# Interface mutations in a minibinder against archaeal phosphoglycolate phosphatase

The surface of archaeal phosphoglycolate phosphatase covered by this 92-residue helical minibinder combined loops with parts of helices and strands. Small nonpolar patches lay among many charged side chains.

Target sequence: MKNKKIKAIIFDWAGTLYEKNKGLFPYSENVLQELKPKYKLAVISKAVSNSVEERLNQINGIKHYFNFIIAEIDKTPEHYTKCMRKLKVKPEETLVVDDRTLRGIQIGNKLGCKTAWIEKGEYSNELPTEETGNPYYTIKSIEDLLTIL

Starting binder sequence: MDDALFYLLYSPERRALLRAFSEAADEIIEIGKEAGLSTETIKELLRELRKIYDKVVEEELKGYPRQARVFLKEEIKEAVEELEDLLEASEQ

This is the structural model for those sequences.
């Protein structure tokens, strides 16, 4: 059953939409095309200083899918609350998608969002803990969003 | 993790240190490339900068819980790793 309460999806970049040093995952654009009519979409990406400009350049080719984009040297709860405010959604209406339990999943859980952890790739060994909280969904790629939402 | 500790992980002092590190790292890369240093030499300089910042973090956040200092040092370590990856990709 799809969750009718979700109105917005906040994606991470690396390991979620984009494979480091390779480009978008082959499925990323198709998933975004399918989700865009149904949800407000955003990206929050952590990037080091010089890579902030490069990260924004990487996103530029697909920026039309997103209602909100932030790339900063850190990833903070304030970035997520700012994003939800700009999108005019409540935490309980927001799905945070991230391959890092110690980053987006922890922040999303703390803020009262639903979270989807991508248990694949470089950070698949970052298992949830009491401190991070459990993800609402555990998935293998964003393709799974098309069936669980 | 309680709310107080959670939000200390994201304090303004932490952000200032991370920004200072990032700006110093950018300078090392820019100057190193202009001077013709190898990618491996630039990486080594970034690792030395990280070692300096491990000490700076301990000094500047000495009043913070240890978890907050560890969290920031891990962020800096991951930043170095990302910069190293970018340097390797540009070299190919």
């Amino acid at each position: 059953m799809k969750n009718k309460k979700i109105k917005a999806i906040i994606f991470d970049w690396a390991g979620t939409l984009y494979e480091k040093n390779k480009g978008l995952f082959p499925y990323s654009e198709n998933v975004l095309q399918e989700l865009k009519p149904k949800y407000k979409l955003a990206v929050i990406s952590k990037a080091v200083s010089n890579s902030v400009e490069e990260r924004l350049n990487q996103i530029n080719g697909i920026k039309h899918y997103f209602n909100f984009i932030i790339a900063e040297i850190d990833k903070t709860p304030e970035h997520y609350t700012k994003c939800m405010r700009k999108l005019k959604v409540k935490p309980e209406e927001t799905l945070v998608v991230d391959d890092r339990t110690l980053r987006g999943i922890q922040i999303g859980n703390k803020l009262g969002c639903k979270t989807a952890w991508i248990e694949k790739g470089e950070y698949s060994n970052e298992l949830p803990t009491e401190e991070t909280g459990n993800p609402y969904y555990t998935i293998k790629s964003i393709e799974d969003l098309l069936t669980i939402l | 993790m309680d709310d107080a500790l959670f939000y200390l992980l994201y304090s303004p002092e932490r952000r200032a240190l991370l920004r200072a590190f990032s700006e110093a790292a950018d300078e090392i890369i820019e100057i190193g490339k202009e001077a013709g240093l190898s990618t491996e030499t630039i990486k080594e300089l970034l690792r030395e900068l990280r070692k300096i910042y491990d000490k700076v973090v301990e000094e500047e956040l000495k009043g913070y819980p240890r978890q907050a200092r560890v969290f920031l040092k891990e962020e800096i370590k991951e930043a170095v790793e990302e910069l190293e990856d970018l340097l390797e990709a540009s070299e190919q």

At the outset, binder helix 1 lay against target P77, I107 and K110, and helix 2 ran past target E72–D74, S49 and N50. Helix 4 covered target V48 and reached the target's basic K20, K46, R55, R100 and R103.

All structures and binding effects described here were predicted, not measured. Each variant was built on and compared with the template, the best design up to that point. All mutations were in the binder.

## L18→Y and E74→M

The variant combining L18→Y in helix 2 with E74→M in helix 4 outperformed the starting design in silico and became the template. Y18 kept the leucine's contact with target I73 and added a hydrogen bond to target K46. Binder E74 had lacked a steady partner, whereas M74 rested against target L102. Either new contact may have outweighed the accompanying costs, which included binder E75 and E78 lying near the acidic target residues D74 and E126, respectively.

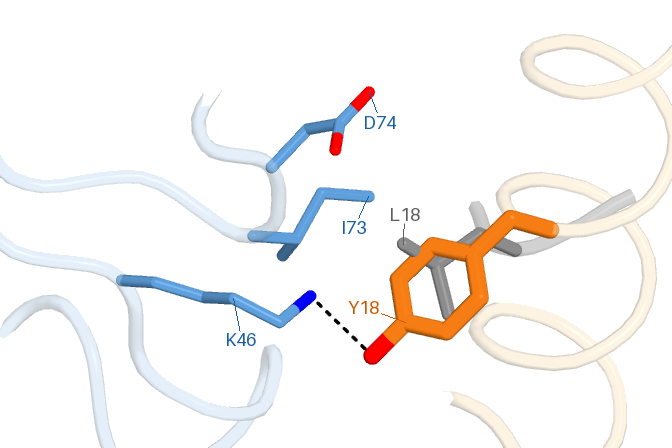
L18→Y is shown with target K46, I73 and D74 (old side chain gray, new side chain orange, target residues blue). Here and below, any dashes link polar atoms that lie close in one sampled model; some don't hold up in repeat predictions, and the text doesn't count them.

## R15→I and L86→W

Predicted binding was stronger with R15→I in helix 2 and L86→W in helix 4, and both were carried forward. Position 15 exchanged salt bridges to target E72, D74 and E78 for packing against target T76. L86 had touched target S51, while the larger W86 lay against target N50 and hydrogen-bonded to target E54. Binder E75 also gained a salt bridge to target R103. Exposed ion pairs often contribute little net energy, which may explain why those of R15 could be spared.

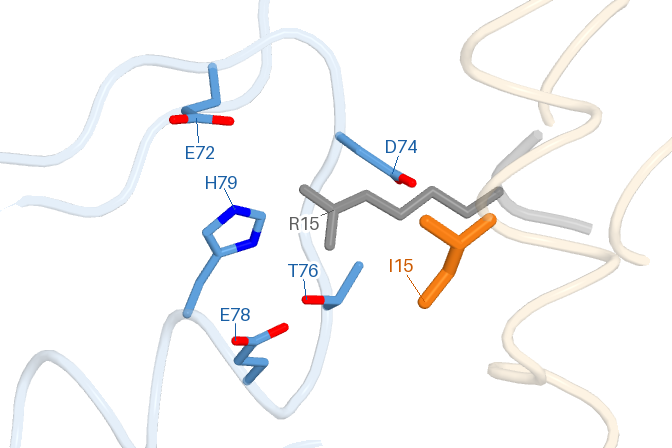
R15→I is shown with target E72, D74, T76, E78 and H79.

## M1→F and E78→Q

M1→F at the N-terminus, together with E78→Q in helix 4, was expected to reduce affinity, so the template stood. F1 contacted target K110 instead of Q106 and E131. Q78 still reached target R100 and R103, but through hydrogen bonds instead of salt bridges, and binder E82 lost its bridge to target R55. Weaker attraction to these arginines was a plausible cause, although the two mutations were not separated.

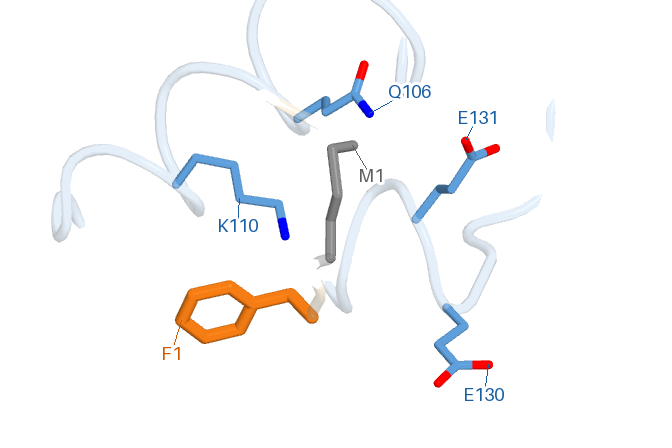
M1→F is shown with target Q106, K110, E130 and E131.

## E82→I and D85→Y

The helix 4 pair E82→I and D85→Y underperformed in silico and was dropped. I82 preserved contact with target V48 but could not pair with target R55. Y85 gave up the salt bridge to target K20 for packing and a hydrogen bond with target N21. The new contacts apparently did not compensate for removing two acids that faced basic residues.

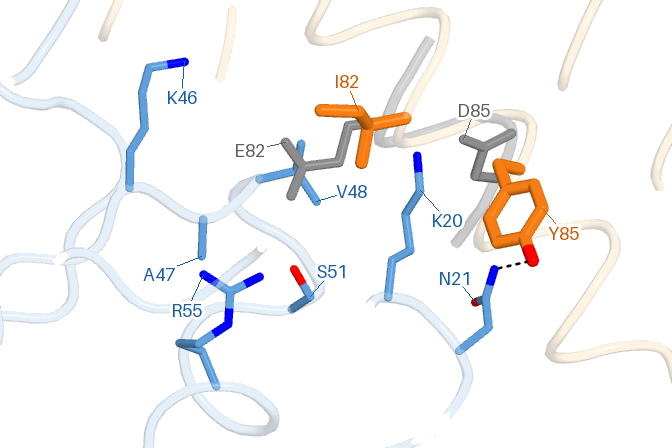
E82→I and D85→Y are shown with target residues including K20, N21, V48 and R55.

## M1→W and F71→P

Combining M1→W with F71→P was predicted to be severely damaging, and neither was kept. W1 retained contact with target E131 but not Q106. F71 had only grazed target L102 and Q106, so little direct contact was at stake. Proline, however, lacks a backbone amide hydrogen and may have distorted helix 4. The salt bridge from binder R14 to target D74 also disappeared, while binder R19 gained one.

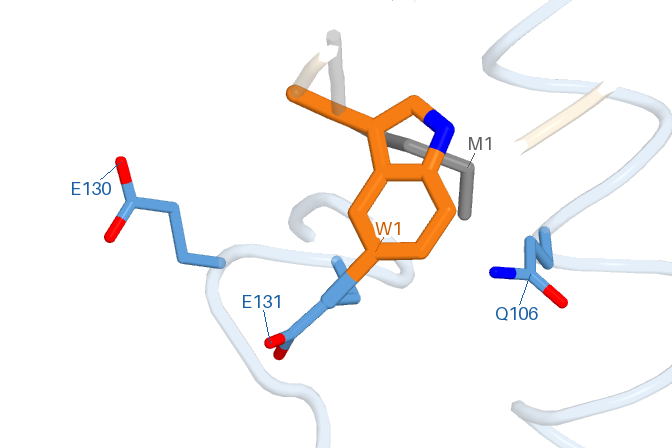
M1→W is shown with target Q106, E130 and E131.

## R14→E and L83→H

With R14→E in helix 2 and L83→H in helix 4, predicted binding was far weaker, and the template was retained. R14 had formed a salt bridge with target D74, whereas E14 found no steady partner and may have been repelled by that aspartate. The more polar H83 stayed against target V48 but left N50. The binder as a whole also shifted on the target.

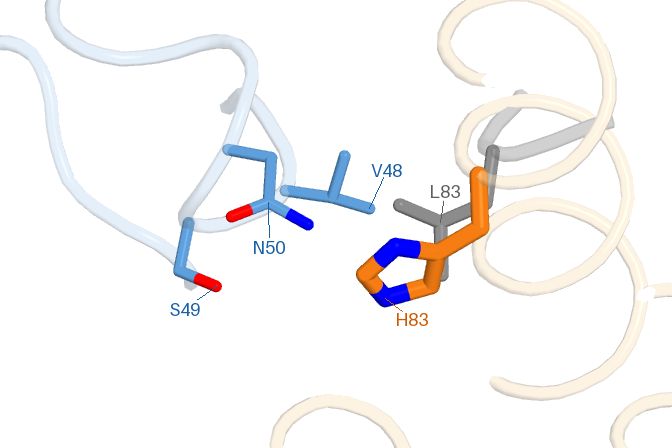
L83→H is shown with target V48, S49 and N50.

## L5→K and E78→P

The variant carrying L5→K in helix 1 and E78→P greatly underperformed in silico and was discarded. K5 lost only a marginal contact with target E131. P78 abolished the salt bridges to target R100 and R103, and binder W86 lost its hydrogen bond to target E54. The proline seemed the likelier cause, since it both removed a charge and could disturb helix 4.

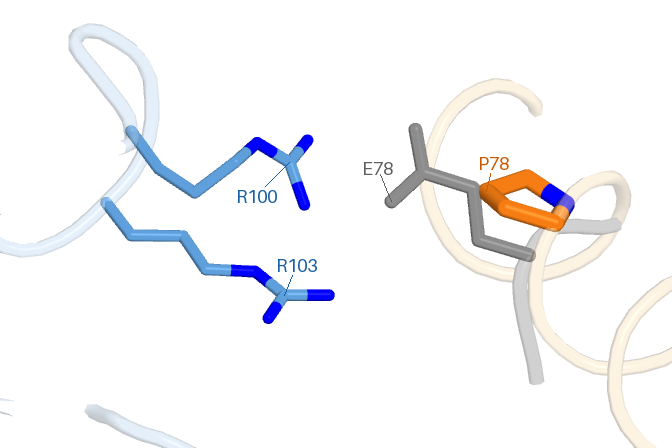
E78→P is shown with target R100 and R103.

## Y18→F and E82→Q

Y18→F with E82→Q was predicted to be damaging and was not adopted. Lacking the hydroxyl, F18 remained against target D74 but lost its hydrogen bond and packing with target K46. The neutral Q82 lost the salt bridge to target R55 and only brushed V48. Both mutations roughly preserved shape, suggesting that polar chemistry mattered at one or both positions.

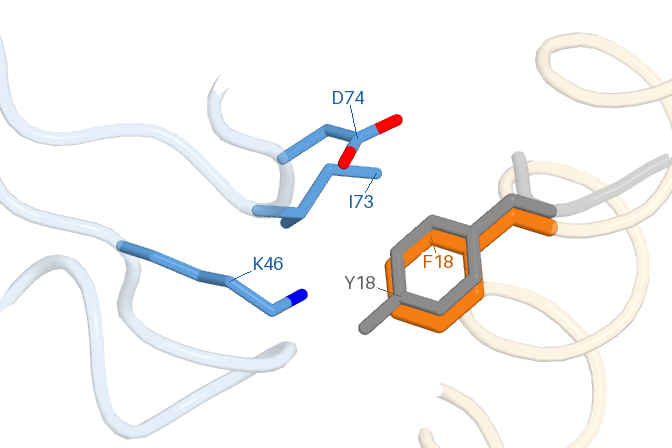
Y18→F is shown with target K46, I73 and D74.

## L9→I and D26→E

L9→I in helix 1 and D26→E in helix 2 were predicted to be tolerated, with essentially no change, and the template stayed in place. Either side chain at position 9 only skimmed target Q106. The longer E26 lost the hydrogen bond to target S49, while binder W86 switched its hydrogen bond from target E54 to the backbone of target N50. The bond to S49 thus appeared dispensable in this setting.

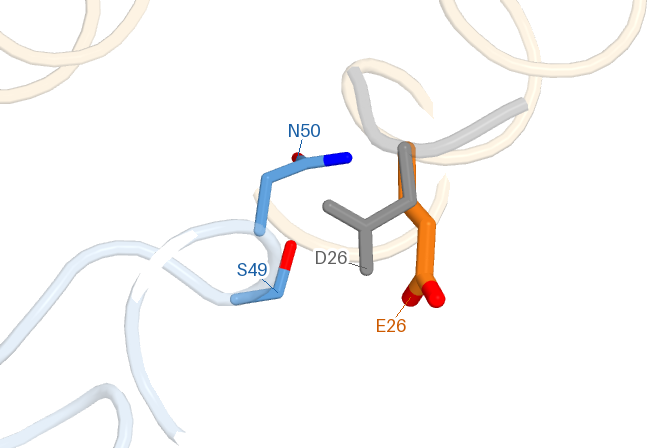
D26→E is shown with target S49 and N50.

## F6→D and R19→V

F6→D in helix 1 and R19→V in helix 2 were together expected to reduce affinity sharply and were rejected. In the template, F6 lay against target P77 and K110, and R19 against target I73. The variant could not be placed reliably, leaving its contacts unknown. A short, charged aspartate would probably suit the nonpolar proline ring and lysine stem poorly.

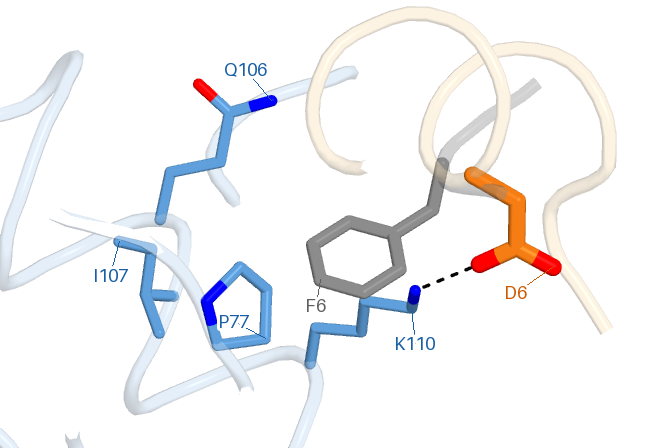
F6→D is shown with target P77, Q106, I107 and K110.

## D3→E and E75→Y

Predicted binding was weaker after D3→E in helix 1 and E75→Y in helix 4, so neither was retained. E3 preserved the packing and salt bridge with target K110. Y75 replaced salt bridges to target K46 and R103 with packing against K46 and a hydrogen bond to the backbone of target K75. The lost charge at binder position 75 offered the more evident explanation.

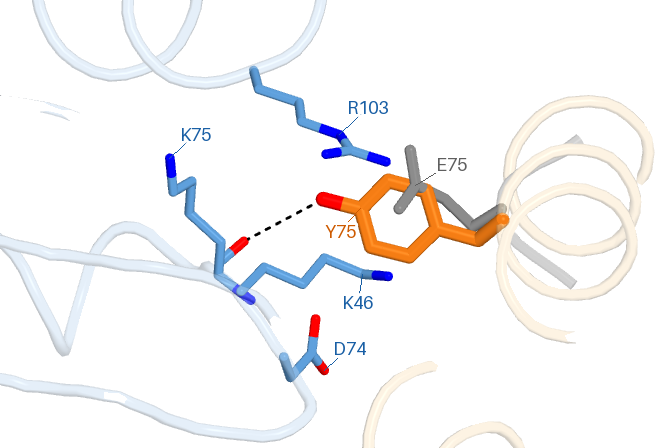
E75→Y is shown with target K46, D74, K75 and R103.

## F6→L and E78→R

The pairing of F6→L with E78→R underperformed by a wide margin in silico and was set aside. No reliable binding arrangement emerged. R78 would bring a positive charge toward target R100 and R103, the former partners of the glutamate, and leucine might cover target P77 and K110 less fully than an aromatic ring. Either could have contributed.

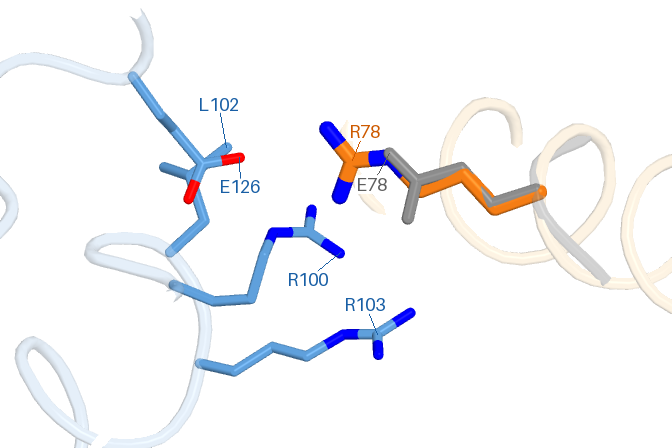
E78→R is shown with target R100, L102, R103 and E126, with the variant superimposed on the template's pose.

## F6→M and E75→Q

F6→M plus E75→Q was predicted to be highly damaging, leaving the template unchanged. The flexible M6 still touched target P77 and K110 and also reached L111. Q75 lost the salt bridges to target K46 and R103, and binder W86 lost its bond to target E54. As with Y75, the result was consistent with a preference for an acid there, though losing the ring at position 6 may also have mattered.

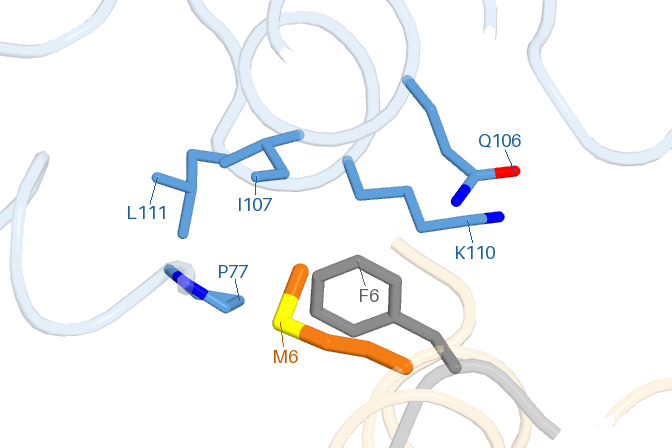
F6→M is shown with target P77, Q106, I107, K110 and L111.

## F6→K and Q67→Y

Much weaker binding was predicted for F6→K with Q67→Y in helix 4, and the pair was not kept. Q67 had made only glancing contact with target E131, and the variant's placement was too uncertain to assign new contacts. Lysine at position 6 would put a positive charge beside target K110 and remove aromatic packing, a possible reason for the decline.

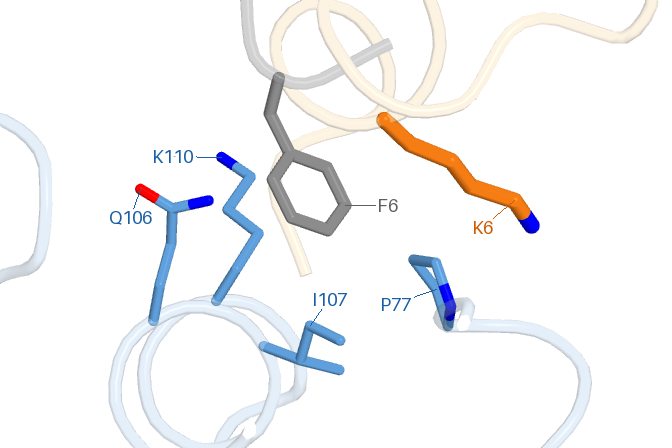
F6→K is shown with target P77, Q106, I107 and K110, with the variant superimposed on the template's pose.

## D3→L and F6→Y

D3→L with F6→Y was expected to reduce affinity greatly and was not carried forward. L3 touched target K110 but could not form the salt bridge. Y6 kept target P77 and K110 and added Q106 and I107, so its contacts alone did not explain the loss. The missing ion pair, or the cost of partly burying a hydroxyl, may have been responsible.

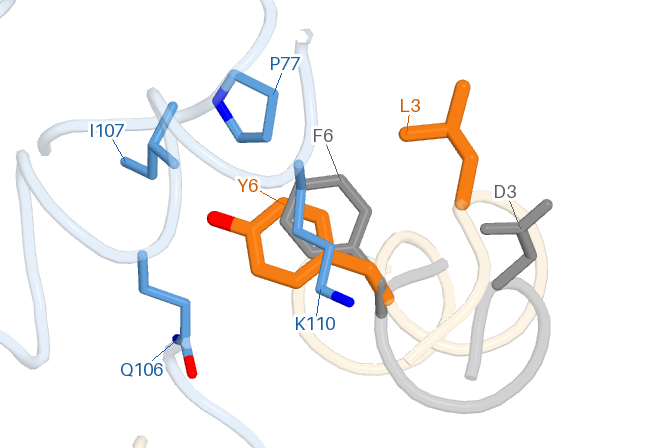
F6→Y and D3→L are shown with target P77, Q106, I107 and K110.

## Final design: L18→Y, E74→M, R15→I and L86→W

The best design carried these four mutations, far outperformed the starting binder in silico, and had a confidently predicted interface.

Final binder sequence: MDDALFYLLYSPERIALYRAFSEAADEIIEIGKEAGLSTETIKELLRELRKIYDKVVEEELKGYPRQARVFLKMEIKEAVEELEDWLEASEQ

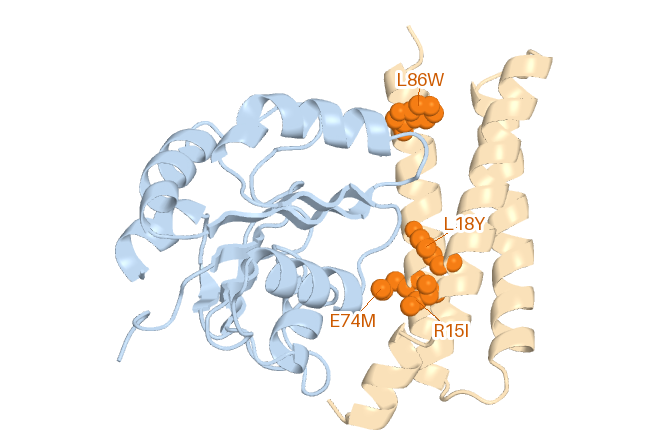
The final complex is shown with the target in pale blue, the binder in pale orange and the mutated side chains as orange spheres.

## What the predictions favored

Because mutations came in pairs, preferences at single positions remained inferences. The predictions favored binder acids opposite the target's basic residues: D3 at K110, E75 at K46 and R103, E78 at R100 and R103, E82 at R55, and D85 at K20. Binder R14 supplied the complementary charge for target D74.

For packing, they favored phenylalanine at binder position 6 against target P77 and K110, since every variant replacing it fared far worse. Nonpolar I15, M74 and L83 covered target T76, L102 and V48, respectively, and binder Y10, never mutated, lay against target T76, P77 and I107. Aromatic side chains able to hydrogen-bond appeared to suit position 18 (tyrosine, to target K46) and position 86 (tryptophan, to target E54).

Binder positions 9 and 26 accepted conservative changes. The predictions argued against neutralizing or reversing the paired charges of the final interface, replacing F6, or introducing proline into helix 4.